Nanobody replacements against an archaeal HTH iclR-type protein

The starting design was a nanobody (VHH) set against an HTH iclR-type domain-containing protein from unclassified Candidatus Bathyarchaeota, possibly a single domain of it. All structures and binding effects described here were computed, not measured.

Target sequence: MVKWSEVLKNVSPKTSQFKVLTYLAFKGASQPAEISTDTGIPAGTVRPALRTLLDKGYAEQHENGGYSSLVPFTDIVSHLYSVNKK

Starting nanobody: QVQLVESGGGLVQAGGSLRLSCAVSGRSLRGYAMGWFRQAPGKEREFVAGILVTNGNTYVADSAKGRFTISRDNAKNSVYLQMDSLKPEDTALYYCAAGRLRLGPDGEVVVEYNYWGQGTQVTVSS

Predicted complex (target, then binder):
């Protein structure tokens, strides 16, 4: 039921945190090294981006050290579609 | 299979305090956001306060800032709303709700509340 919503914060497509979140939502649970390797984003950028996503509550960390998105991939696709129309 | 049961409502004098509880059963709410909503007679349901279960971050509606505090106890799978300095205009049916994060086409991140309790009545007398 999508009747009551609360806006937390916007996520800009240009940021490393958005790119990392997109990877997690698409690929599923991933380690920081996997993220860095597959996206080409340097590890020194991936780890702070993950920290930010955890702090905002958009991602969670599992016991094995892997990270997952809490934002559905299909929502990210819809947003990117909107942005690209501009 | 997720059930939310509110408790702690009742009749209280203006200026008093009440603590609402929301017990969650059926499954863990890891990855969920929890919230409190209220509906006064003749009014639309409104958001009061919310908490992200994963990191404990809270967000509170302007009408409740400084008076109401949302908290969680993960061991008890429960969420609480501490209501202080109660006013007659706080009289309402209070609902606990659970939901997940969504990203809107315009880039806003919101919580989509899909699970709702039956509500607990709070009545504040003057």
């Amino acid at each position: 039921m999508v009747k009551w919503s609360e806006v937390l914060k916007n996520v800009s497509p240009k940021t490393s945190q958005f790119k990392v979140l997109t990877y997690l939502a698409f690929k599923g649970a991933s380690q920081p090294a996997e993220i860095s390797t597959d996206t080409g984003i340097p590890a020194g950028t991936v780890r702070p981006a993950l920290r930010t996503l955890l702090d905002k509550g958009y991602a969670e960390q599992h016991e094995n050290g892997g990270y997952s998105s809490l934002v559905p991939f299909t929502d990210i696709v819809s947003h990117l579609y909107s942005v690209n129309k501009k | 299979q997720v059930q939310l049961v509110e408790s702690g409502g009742g009749l209280v004098q203006a200026g008093g305090s009440l603590r609402l509880s929301c017990a969650v059963s059926g499954r863990s709410l890891r990855g969920y956001a929890m919230g409190w909503f209220r509906q006064a007679p003749g009014k639309e349901r409104e958001f009061v306060a919310g908490i992200l279960v994963t990191n404990g971050n809270t967000y509170v509606a302007d009408s409740a800032k400084g008076r109401f505090t949302i908290s969680r106890d993960n061991a008890k799978n429960s969420v609480y709303l501490q209501m202080d300095s109660l006013k007659p205009e706080d009289t309402a049916l209070y609902y606990c709700a659970a939901g997940r994060l969504r990203l809107g086409p315009d880039g806003e991140v919101v919580v989509e509340y899909n699970y709702w309790g039956q509500g607990t009545q709070v009545t504040v007398s003057s």

Residues are numbered sequentially along each chain, not by an antibody scheme. The binder's CDR3 ran from the target's helix bearing Asp75 and His79, across Tyr58 and Leu8, to its N-terminal segment, where binder framework residues also met target Trp4. CDR2 hydrogen-bonded to the target backbone at Leu54 and Asp55, and CDR1 Arg30 formed a salt bridge with target Glu60. Each trial altered the best design so far, called the reference.

Trial 1. Leu103→Tyr changed a CDR3 residue that lay against target Val71, Asp75, Ile76 and His79, its backbone hydrogen-bonded to Asp75. The variant's predicted binding was far weaker than that of the reference. No reliable binding mode emerged, suggesting that a long, rigid phenol did not fit where the branched leucine had.

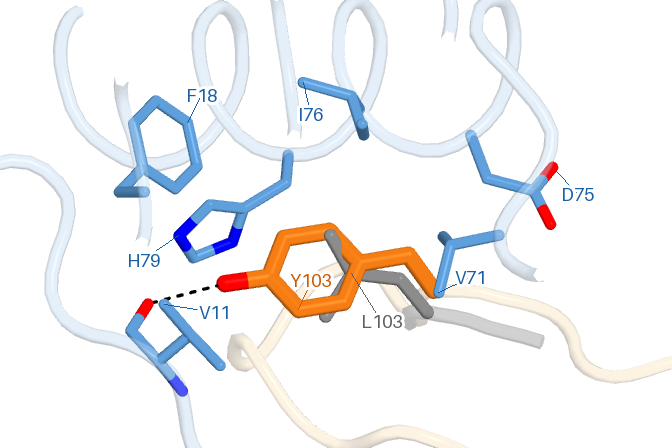
Leu103→Tyr beside target Val71, Asp75, Ile76 and His79, with the old side chain gray, the new one orange and target residues blue. The close-ups each come from a single predicted structure, whose polar contacts are dashed; the text goes by what most predictions agree on, which may be fewer bonds.

Trial 2. Val110→Trp enlarged a CDR3 residue that rested on target Ser5. Predicted engagement of the target intensified, and this variant became the reference. The tryptophan lay against target Met1 and Lys3, whose long side chains probably suited its broad ring. Target Trp4 also changed partners, leaving binder Phe37 for Leu52 and Tyr59, so the gain may partly reflect a resettled N-terminus.

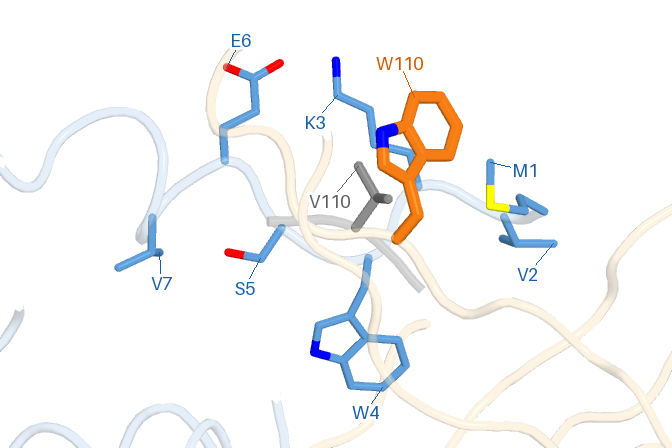
Val110→Trp with target residues Met1 to Val7.

Trial 3. Tyr59→Leu removed a CDR2 ring that touched target Trp4. With this replacement, predicted recognition continued essentially unaltered, and the reference stayed. The leucine kept Trp4 and added target Val7, while binder Thr54 lost target Leu70, changes that may have offset each other.

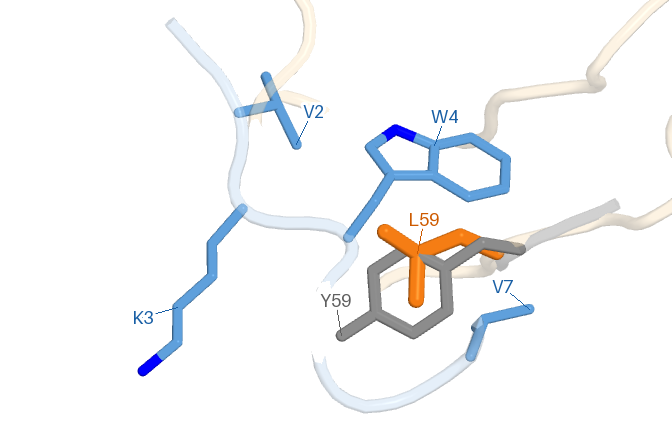
Tyr59→Leu near target Trp4 and Val7.

Trial 4. Glu108→Pro replaced a CDR3 residue that formed a salt bridge with target Lys3 but also sat near the like charge of target Glu6. Predicted binding deteriorated sharply versus the reference. The complex could not be placed with confidence. Proline removes both the charge and the backbone NH while restricting the loop, and any of these could have mattered.

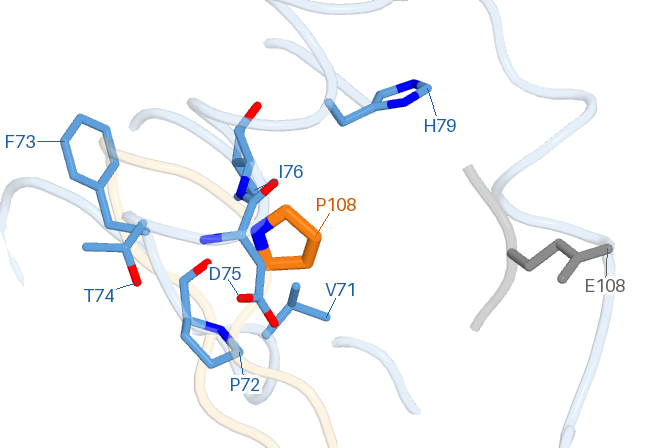
Glu108→Pro laid onto the earlier design's pose, with target residues Val71 to Ile76 and His79.

Trial 5. Tyr113→Leu altered a CDR3 residue in contact with target Val2. Computed binding was weaker than that of the reference. The leucine only grazed target Val2 and Trp4, and binder Val111 lost its backbone pairing with Val2. The tyrosine ring probably helped hold the target's N-terminus against the loop.

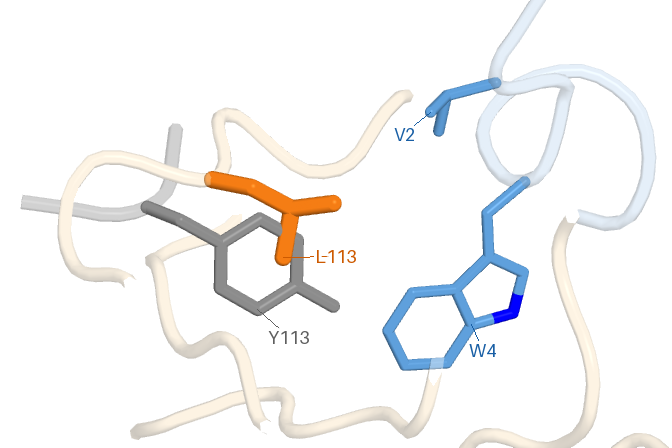
Tyr113→Leu beside target Val2 and Trp4.

Trial 6. Leu101→Arg put a charge in CDR3 where leucine had leaned on target Tyr58. Modelled engagement waned greatly. The variant had no dependable pose, plausibly because this largely nonpolar patch offered nothing to compensate for burying a charge.

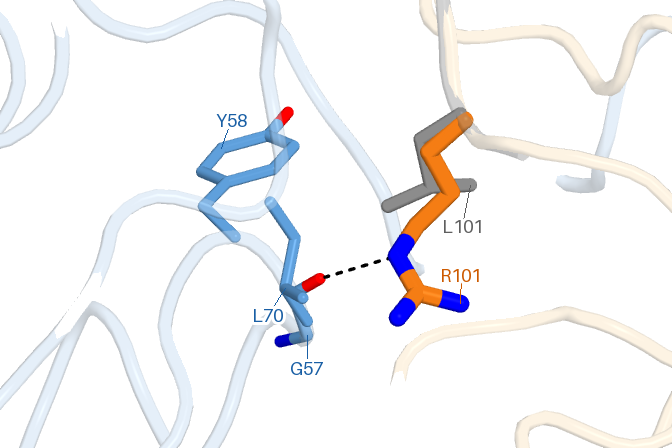
Leu101→Arg near target Gly57, Tyr58 and Leu70.

Trial 7. Gly104→Ser added a small side chain at a CDR3 position that scarcely reached target His79. Recognition was predicted to improve, and the serine was carried forward. It too only brushed His79. Binder Leu101 gained target Leu70, while binder Glu108 and Tyr113 lost packing against target Lys3 and Val2. These contacts do not explain the gain, although serine may have steadied the loop.

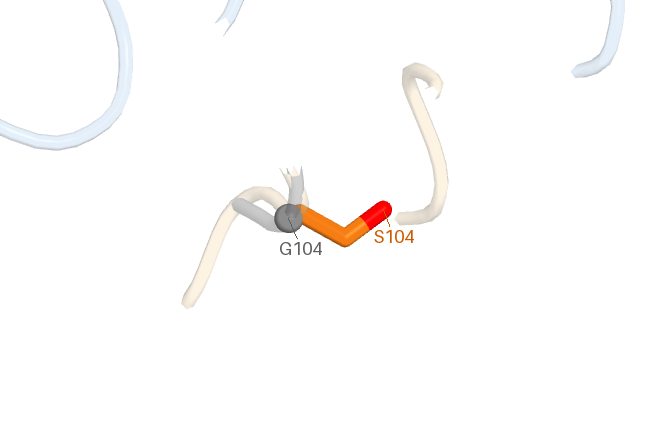
Gly104→Ser, with no target residue close enough to be drawn.

Trial 8. Leu101→Pro shortened the CDR3 side chain that now spanned target Tyr58 and Leu70. Predicted binding fell far below that of the reference. Proline kept Leu70 but lost Tyr58, and new contacts elsewhere did not compensate. Together with the arginine result, this suggested a need for a nonpolar side chain with leucine's reach, though proline may also have strained the backbone.

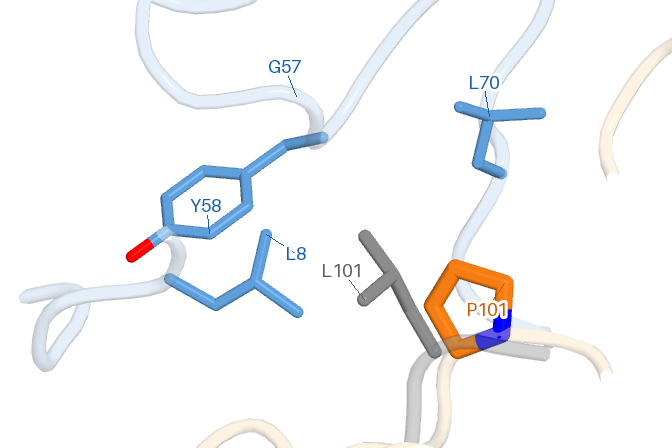
Leu101→Pro among target Leu8, Tyr58 and Leu70.

Trial 9. Asn55→Arg lengthened a CDR2 residue that hydrogen-bonded to the backbone of target Leu54 and Asp55. The variant's computed binding was much weaker than that of the reference. Arginine kept the bond to Leu54 but traded the one to the Asp55 backbone for a salt bridge. A probably exposed ion pair seemed a poor substitute for a short amide fitted to the end of a helix.

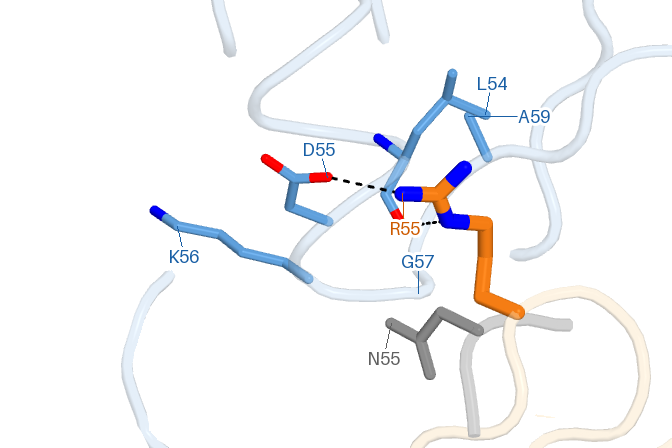
Asn55→Arg beside target Leu54, Asp55 and Lys56.

Trial 10. Leu103→Phe placed a plain aromatic ring at the CDR3 position touching target Val71, Asp75, Ile76 and His79. Predicted engagement waned steeply. Phenylalanine retained Val71 and Asp75 but lost Ile76 and His79, and binder Leu101 left target Leu70. Since tyrosine had also fared badly, the ring's shape was a likelier problem than the hydroxyl.

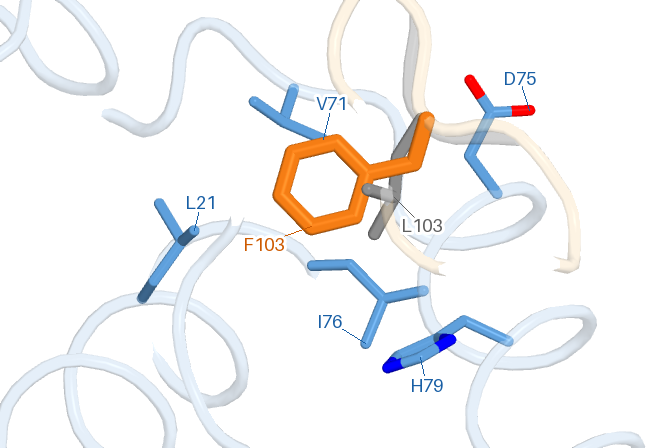
Leu103→Phe among target Val71, Asp75, Ile76 and His79.

Trial 11. Tyr113→Asn put a small polar group in CDR3 where the ring now lay on target Trp4. Recognition was predicted to deteriorate severely. Asparagine lost Trp4 and made only glancing contact with target Val2. Like the leucine result, this pointed to a need for a broad aromatic surface against these nonpolar residues.

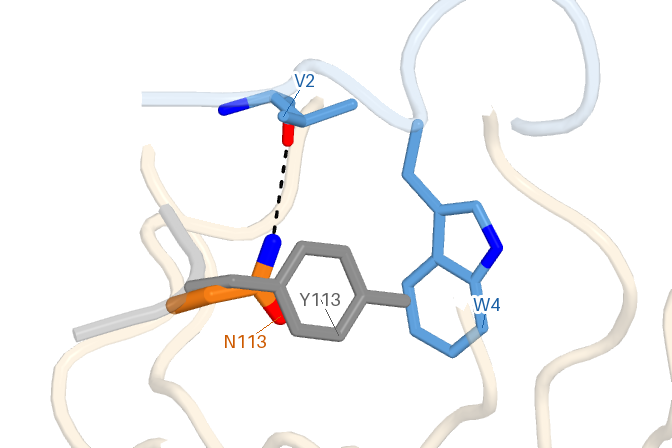
Tyr113→Asn near target Val2 and Trp4.

Trial 12. Ser104→Glu brought a longer, charged side chain to the CDR3 position just brushing target His79. Modelled binding worsened versus the reference. Glutamate was equally marginal to His79 and no other contact changed, so the contacts leave this loss unexplained.

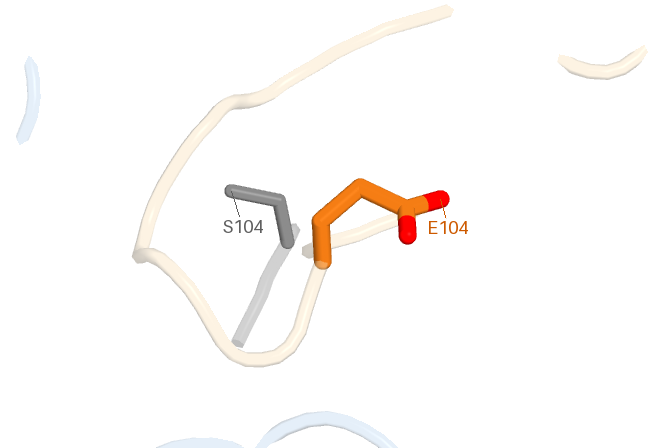
Ser104→Glu, with no target residue near enough to show.

Trial 13. Asn55→Tyr exchanged the CDR2 amide bonded to the backbone of target Leu54 and Asp55 for a ring. Predicted binding was far weaker than that of the reference. No convincing complex was obtained. As with arginine, a larger side chain probably could not reproduce asparagine's close hydrogen bonding.

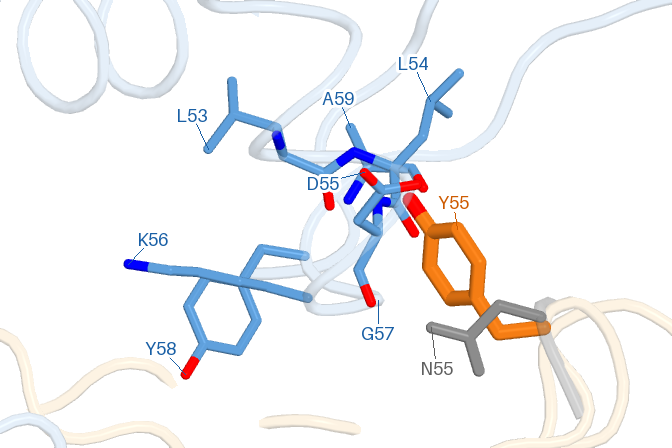
Asn55→Tyr laid onto the earlier design's pose, beside target Leu54, Asp55 and Lys56.

Trial 14. Tyr59→Leu was made again, now with binder Ser104 present and the CDR2 tyrosine touching target Trp4 and Glu6. Computed engagement intensified, and the variant became the reference. Leucine kept those contacts and added target Val7. Binder Leu52 gained target Leu8 and binder Val109 paired with the backbone of target Ser5, although binder Leu101 lost target Tyr58. The smaller side chain may have let the N-terminal segment settle closer, a benefit that apparently depended on the background, given trial 3.

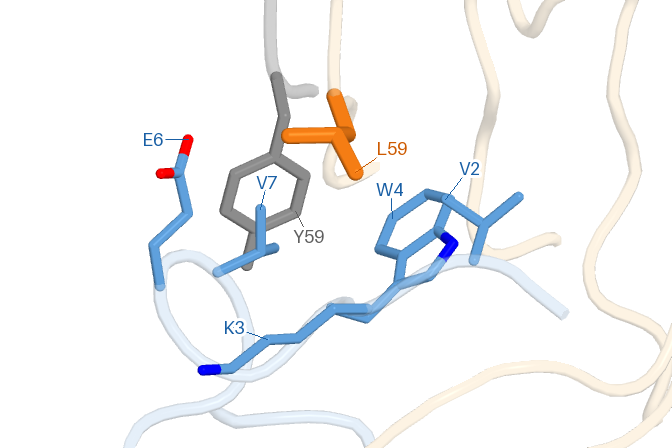
Tyr59→Leu beside target Trp4, Glu6 and Val7.

Trial 15. Glu112→Gly removed a CDR3 side chain that rested against target Met1. Predicted recognition deteriorated. Glycine made no lasting contact with the target. Both the lost packing and a looser backbone may have contributed.

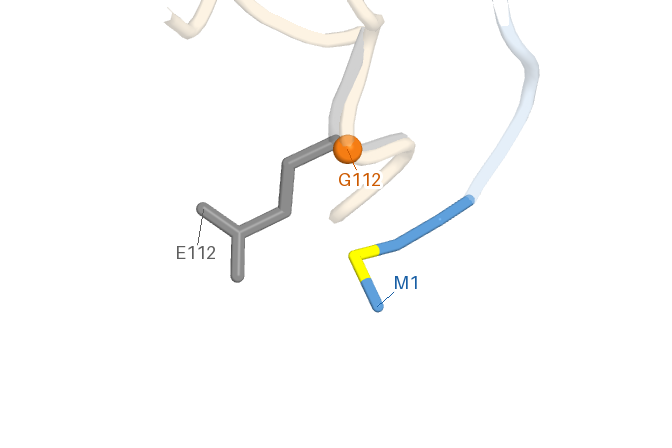
Glu112→Gly near target Met1.

Trial 16. Pro105→Ala changed a CDR3 residue whose backbone hydrogen-bonded to target His79. Predicted binding held about steady, and the reference was kept. Alanine made the same bond, suggesting that the backbone mattered here more than the proline ring.

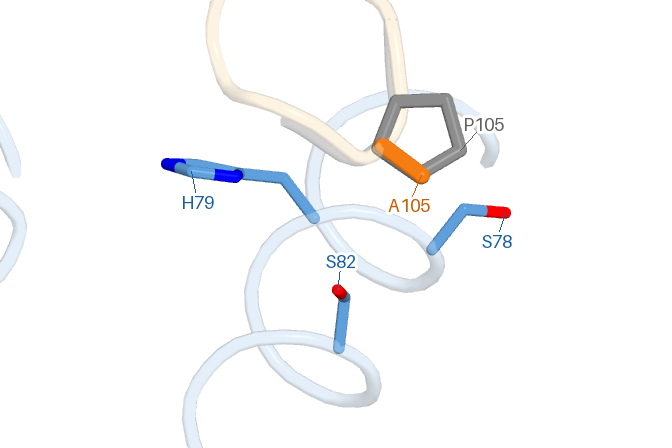
Pro105→Ala near target Ser78, His79 and Ser82.

Trial 17. Leu59→Trp enlarged the CDR2 residue nestled against target Trp4, Glu6 and Val7. The variant's modelled binding was far weaker than that of the reference. Tryptophan retained only Trp4, binder Leu101 lost target Leu8 and Val71 while regaining Tyr58, and binder Glu108 lost its hydrogen bond to target Ser5. The indole was probably too bulky for a space that accepted tyrosine or leucine.

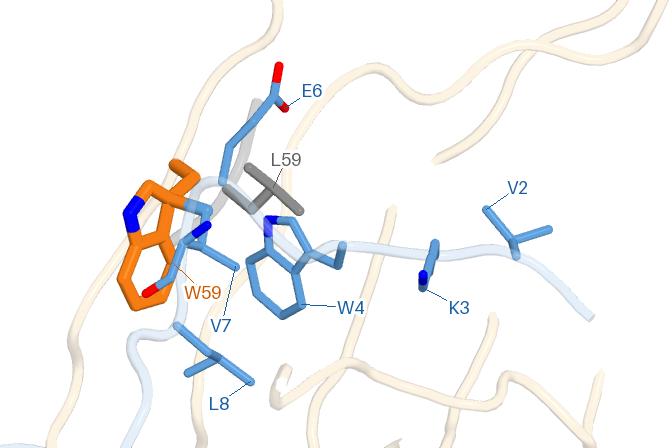
Leu59→Trp with target residues Val2 to Leu8, chiefly Trp4, Glu6 and Val7.

The best design was that of trial 14, carrying Tyr59→Leu + Gly104→Ser + Val110→Trp. It was predicted to bind far better than the start, with a confidently modelled interface.

Final nanobody: QVQLVESGGGLVQAGGSLRLSCAVSGRSLRGYAMGWFRQAPGKEREFVAGILVTNGNTLVADSAKGRFTISRDNAKNSVYLQMDSLKPEDTALYYCAAGRLRLSPDGEVWVEYNYWGQGTQVTVSS

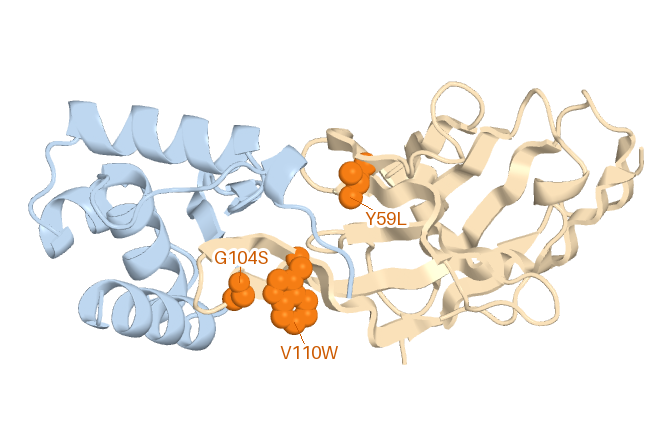
The whole final complex, with the target pale blue, the binder pale orange and the side chains that differ from the start as orange spheres.

The predictions favored a binder that held the target's N-terminal segment, Met1 to Leu8, through backbone pairing with binder Val109 and Val111 and close packing around it. That packing was best served by a large ring at binder position 110, tyrosine at 113, a compact leucine at 59 and a retained side chain at 112. Leucine was preferred at binder 101, against target Leu8, Leu70 and Val71, and at 103, against target Val71, Ile76 and His79. Binder 55 favored asparagine for the target backbone at Leu54 and Asp55. Serine did best at binder 104, and 105 tolerated alanine. The salt bridges from binder Arg30 to target Glu60 and from binder Arg102 to target Asp75 remained in the final model but were never tested.

The predictions argued against aromatic rings at binder 103, arginine or proline at 101, bulky residues at 55 and tryptophan at 59. They also disfavored proline in place of binder Glu108, the partner of target Lys3, along with glutamate at 104, glycine at 112 and smaller side chains at 113.